The target is a COI1 F-box domain-containing protein from fabids, possibly a single domain of it.

Target sequence: MVEMVWQQLGVGFAFSLKILNLRLCRTVGDESIVAIAEGCPLLEEWNLALCHGVRIVGWSSIGMNCHKLEKLHVNRCRSLCDGGLLALQNGCKQLSVLYMNGCSRITSTAIELFKCYRSDVTIKEEEKMCIGAYVGI

Starting nanobody, numbered sequentially along the chain: QVQLQESGGGLVQAGGSLRLSCAASGTTDNIYRMGWYRQAPGKEREFVATIRIFGRINYADSVKGRFTISRDNAKNTVYLQMNSLKPEDTAVYYCAVQLIFVGPKLYWGQGTQVTVSS

The predicted pose of the binder on its target:
Amino acid sequence: MVEMVWQQLGVGFAFSLKILNLRLCRTVGDESIVAIAEGCPLLEEWNLALCHGVRIVGWSSIGMNCHKLEKLHVNRCRSLCDGGLLALQNGCKQLSVLYMNGCSRITSTAIELFKCYRSDVTIKEEEKMCIGAYVGI
Amino acid sequence: QVQLQESGGGLVQAGGSLRLSCAASGTTDNIYRMGWYRQAPGKEREFVATIRIFGRINYADSVKGRFTISRDNAKNTVYLQMNSLKPEDTAVYYCAVQLIFVGPKLYWGQGTQVTVSS
Repeated sequence: MVEMVWQQLGVGFAFSLKILNLRLCRTVGDESIVAIAEGCPLLEEWNLALCHGVRIVGWSSIGMNCHKLEKLHVNRCRSLCDGGLLALQNGCKQLSVLYMNGCSRITSTAIELFKCYRSDVTIKEEEKMCIGAYVGI
Repeated sequence: QVQLQESGGGLVQAGGSLRLSCAASGTTDNIYRMGWYRQAPGKEREFVATIRIFGRINYADSVKGRFTISRDNAKNTVYLQMNSLKPEDTAVYYCAVQLIFVGPKLYWGQGTQVTVSS
């Protein structure tokens, strides 16, 4: 359902989308993420906290397609693993803030490697319910 | 190491059809993108068609409406249905794949000859 609507939007006007909040969207999985990442390559901030259906294919697609991403929220993403973090590390070269806590499938080794290779990225543990220019106006 | 096996090439008269297949083996990783490129004698290799893991397709303008790409993810196989073939389609056709973990690197097949006689 979300995937079908998003695929339609991603063809046209969604291409310029810069900010997307999908926090706690239970129906979001790898197919949805691939469609959004491919259709919205100009995303600058994406909240995927508590999106438990996003697995390695989804995370890899973000790394491959979302080169403008500056802020990413992955708090408590149950299926974000070391491979997914590595894909974000290598692909999201504009990333400056990663909101991350409670990702039990990520090893301490992977986190330390991320910090070593991406000392330009600030890791924050707080969770944001709202994101974007309209938050707190 | 991923290995690619193309099949289905051959000689066909103009207006005819051929179906190319390419099976990928030697990997347990998901294949993000599979595609076809071609190289005519004396020319540079050119893009023909590509299909991504969830079905997004791109075609070269020269083949739109005549060629159809598809994939079977369970078999790691990509197909190219080529209809209304023209002598200008004569080339060696190469299968190419991109693995999800390896970044932008393409792995290439050995190629299969397609010859379209007038």

All structures and outcomes here come from computational prediction, and none has been tested experimentally.

The binder mutant R52K ranks worse than the starting design. In the parent, R52 in CDR2 lies against target E38 and forms a salt bridge with it, while the mutant cannot be placed on the target with confidence. Lysine keeps the charge, so the shape and hydrogen bonding of arginine's guanidinium group may matter more than charge alone.

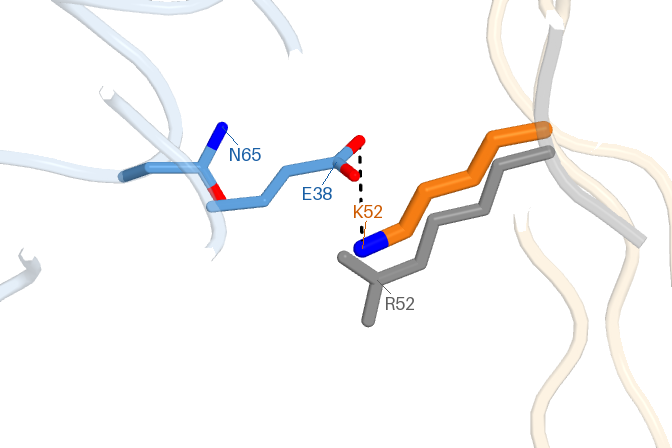
R52K near target E38 and N65, with the old side chain gray, the new one orange and target residues blue. Throughout, dashed lines are the polar contacts of just the one model drawn; the discussion ignores those that don't recur across predictions.

F101M+L106D, both in CDR3, is predicted to improve binding and becomes the parent. F101 touches target I56 and G83, and the flexible, still hydrophobic methionine keeps the I56 contact. Position 106 has no consistent contact as either leucine or aspartate. The contacts do not explain the gain, and neither change can be credited alone.

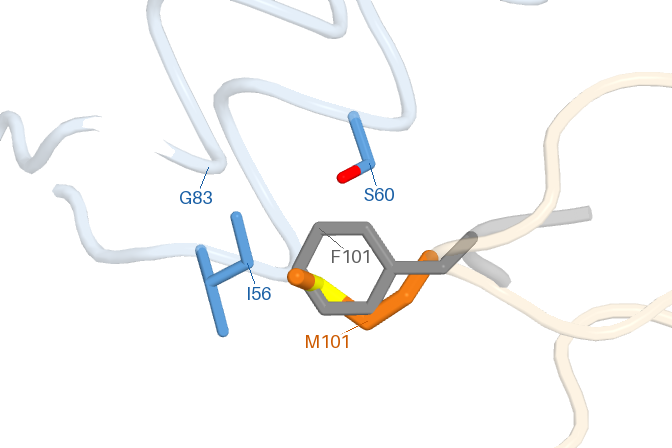
F101M with target I56, S60 and G83.

Y32L ranks far worse. Y32, in CDR1, hydrogen bonds to target E38 and rests on target M64, and with leucine the model finds no reliable binding mode. Leucine is hydrophobic but lacks the ring and hydroxyl that probably let tyrosine serve a nonpolar neighbor and an acidic one at once.

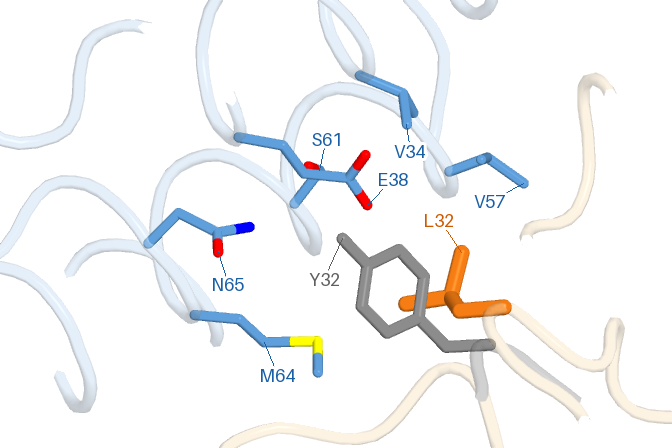
Y32L among target V34, E38, V57, S61, M64 and N65.

The calculation strongly disfavors F54H. The CDR2 phenylalanine covers target V34 and V57 along with D30 and E31, whereas the mutant's placement is uncertain. Despite the two acids nearby, the site seems to prefer a nonpolar side chain, and a polar imidazole is presumably a poor cover for the valines.

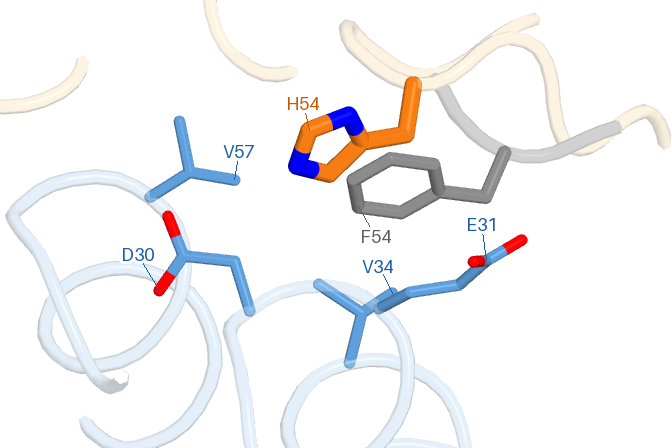
F54H with target D30, E31, V34 and V57.

Y32R+I53F+F54Y is a much poorer predicted binder, with no dependable docking. It replaces the tyrosine that bridges target E38 and M64, enlarges a CDR2 residue that only grazes target V57, and adds a hydroxyl to the ring over the valines. Any of these could be responsible, although Y32L has already shown position 32 to be sensitive.

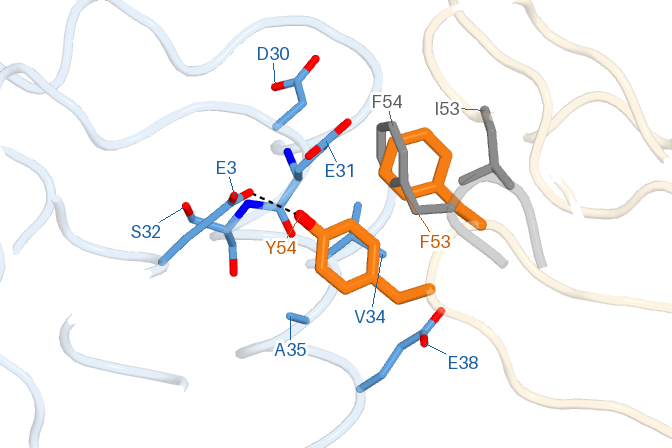
F54Y and I53F with target E3, D30, E31, S32, V34, A35 and E38.

By the model, R56V is far less likely to bind. Binder R56, in CDR2, lies along target E38 and pairs with its charge, and the mutant has no well-defined position on the target. A short, neutral valine probably cannot replace either the reach or the electrostatic attraction.

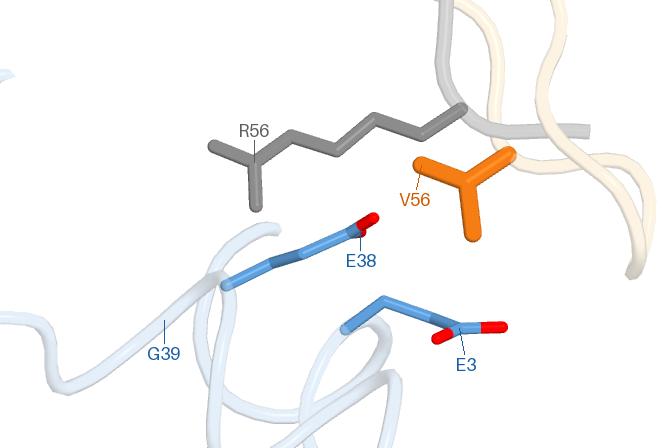
R56V near target E3, E38 and G39.

Y32K+F54N+I100P also ranks far worse and yields no trustworthy complex. Besides replacing both aromatic residues with polar ones, it removes the CDR3 isoleucine that sits on target V57, S60 and M64. Proline also restricts the loop's backbone. Lost hydrophobic packing is a plausible cause, but the three effects cannot be separated.

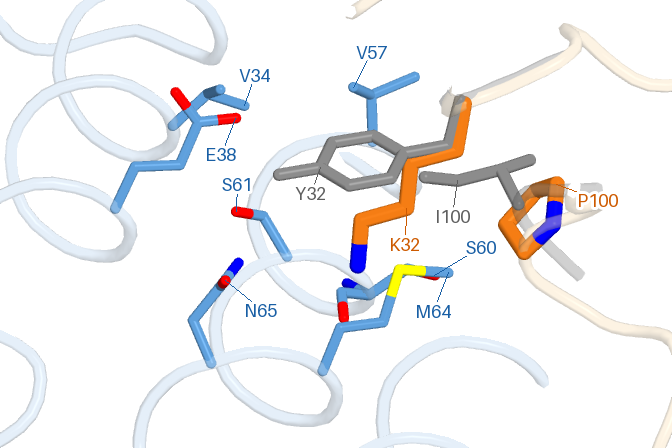
Y32K and I100P laid onto the parent's pose, with target V34, E38, V57, S60, S61, M64 and N65.

N30K+F54L is favored by the calculation and is carried forward. Binder N30, in CDR1, only brushes target V57, and the lysine has no lasting contact. L54 keeps target E31, V34 and V57 but gives up D30. Elsewhere, binder Y32 gains target S61, while binder I100 gains target I56 and a backbone hydrogen bond to target S60. Leucine evidently can cover the valines, though which change brings the improvement is unclear.

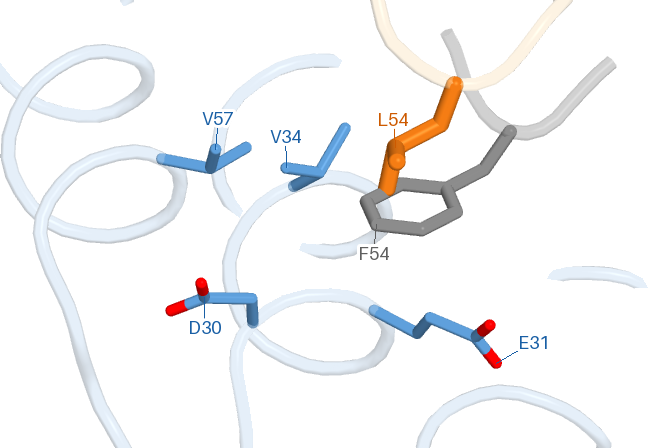
F54L with target D30, E31, V34 and V57.

R52S ranks better and becomes the new parent. The salt bridge from R52 to target E38 gives way to a serine hydrogen bond. Binder R33, in CDR1, now forms a salt bridge with E38 and a hydrogen bond to target N65, and binder R56 reaches target A35. The small serine probably makes room for R33, so E38 keeps a charged partner and gains a neutral one.

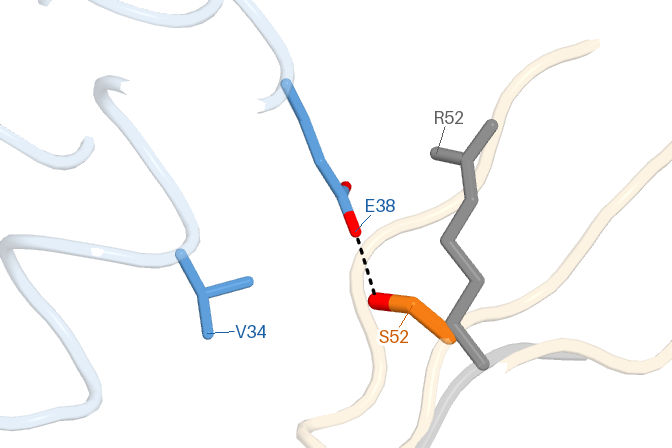
R52S beside target V34 and E38.

Restoring phenylalanine with L54F is predicted to improve binding, and the change is kept. In this parent, leucine touches target D30, E31, V34 and V57, and the ring retains all but D30. Binder Y32 gains target V34, but binder R56 loses target A35 and its salt bridge to E38, and binder M101 loses target G83. These mixed shifts do not explain the result, though the broader ring may cover the valines better. The earlier gain from N30K+F54L may therefore owe more to the lysine, but the parents differ.

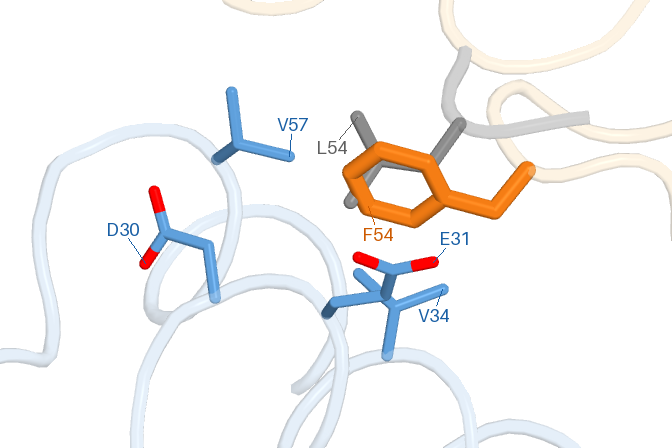
L54F with target D30, E31, V34 and V57.

D29F+V102L+K105R is a better predicted binder and takes over as parent. Position 29 in CDR1 and position 105 in CDR3 make no consistent contact before or after, and L102 just reaches target N90, which valine did not. Binder M101 regains target G83 and forms backbone hydrogen bonds to target S60 and N90, while binder I100 loses its bond to S60. The changes may act indirectly by reseating CDR3, and their separate contributions are unknown.

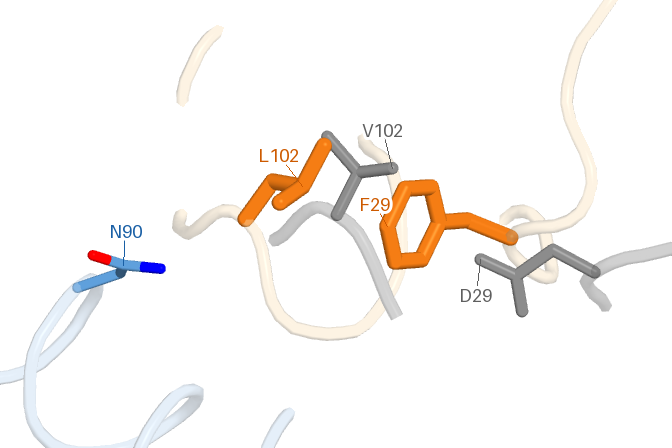
V102L and D29F, with target N90.

S52K ranks far worse. The serine's hydrogen bond to target E38 is replaced by only glancing contact with E38 and N65. Binder R33 loses its bonds to both residues, and binder Y32 loses target S61. The long, positive lysine appears to displace R33 without taking over its role.

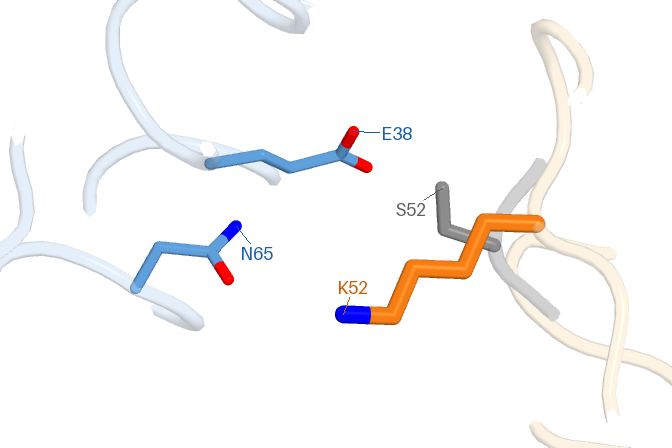
S52K near target E38 and N65.

S52N+I100L+M101G is predicted to impair binding greatly. N52 still hydrogen bonds to target E38 and also presses against it, and L100 keeps target V57 and S60. G101, however, only skims target S60 and M64, having lost methionine's packing on I56 and G83 and the backbone bonds to S60 and N90. Binder I53 leaves target V57, and binder R56 trades its E38 contact for a hydrogen bond to the backbone of target A35. Glycine, flexible and without a side chain, is a likely culprit but is not tested alone.

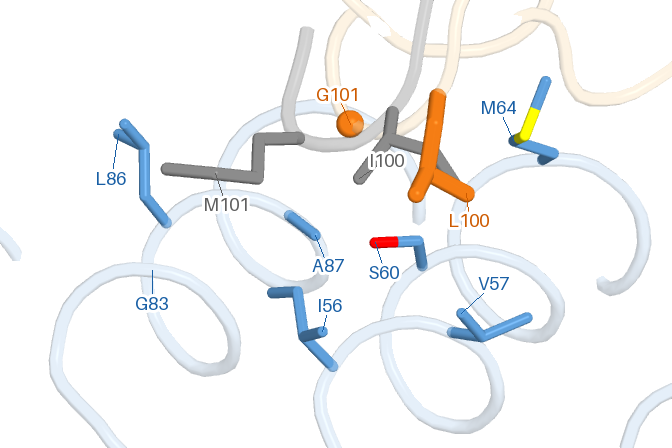
M101G and I100L with target I56, V57, S60, M64, G83, L86 and A87.

P104N is strongly disfavored by the calculation. The CDR3 proline rests on target M64. Asparagine keeps that contact and adds packing and hydrogen bonds at target S60, including one to its backbone. Yet the binder shifts, and its M101 loses target G83 and the backbone bond to N90. Proline's rigidity probably holds the loop in a shape that is worth more than the new bonds.

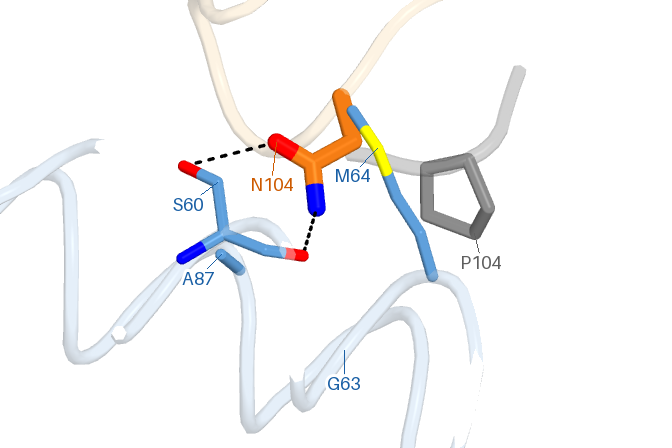
P104N with target S60, G63, M64 and A87, the parent laid onto the mutant's pose.

S52T is much less likely to bind, according to the model. Threonine has a hydroxyl too, but it loses serine's hydrogen bond and makes only faint contact with target V34 and E38. Binder R56 recovers its salt bridge to E38, which is not enough to compensate. The extra methyl may turn the hydroxyl away from the carboxylate.

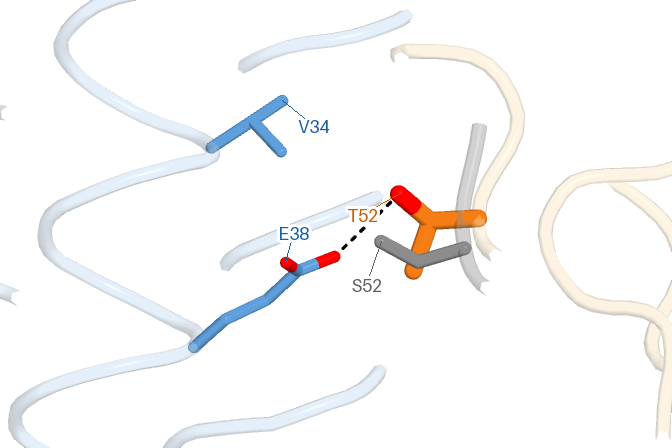
S52T beside target V34 and E38.

S52N alone ranks worse. Asparagine preserves the hydrogen bond to target E38, but binder R56 no longer lies against that residue, perhaps because the larger amide crowds it. The drop is smaller than for S52N+I100L+M101G, suggesting that the CDR3 changes add a penalty of their own.

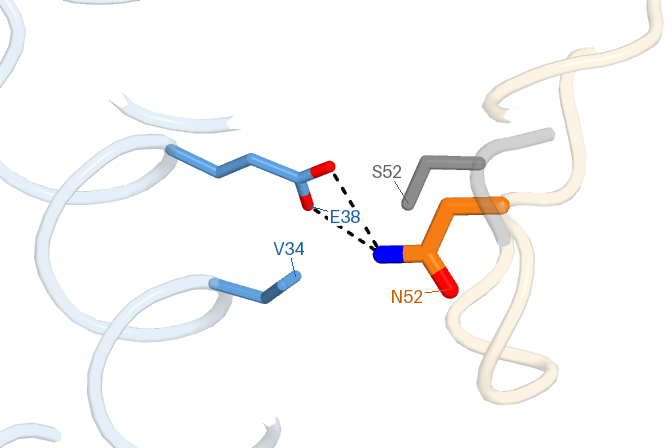
S52N beside target V34 and E38.

The best design overall is the one reached with D29F+V102L+K105R. It differs from the start by D29F+N30K+R52S+F101M+V102L+K105R+L106D, ranks far better, and has a confidently predicted interface.

Its sequence: QVQLQESGGGLVQAGGSLRLSCAASGTTFKIYRMGWYRQAPGKEREFVATISIFGRINYADSVKGRFTISRDNAKNTVYLQMNSLKPEDTAVYYCAVQLIMLGPRDYWGQGTQVTVSS

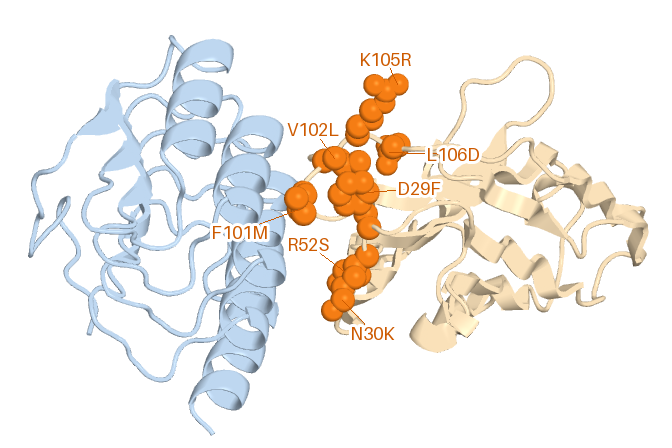
The whole final complex, with the target pale blue, the binder pale orange and side chains that differ from the start as orange spheres.

The predictions favor a binder that surrounds E38 on this helical target surface with well-fitted polar partners. Binder Y32 and R33 both bond to target E38 and N65, with the tyrosine also lying on target S61 and M64, and binder R56 runs alongside E38. Position 52 does best as a small serine, while lysine, threonine and asparagine all fare worse. Leucine at 32 and valine at 56 are strongly disfavored.

The neighboring surface calls for nonpolar side chains. Binder F54 covers target V34 and V57, supported by I53, and leucine is tolerated at 54 where histidine is not. In CDR3, I100 sits on target V57 and S60, and M101 sits on target I56 and G83 while its backbone bonds to S60 and N90. Binder Q98 and P104 meet target M64. The calculation favors keeping this loop's hydrophobic residues and its proline, and it warns against adding a hydrogen bond or a charge at the expense of the neighboring contacts.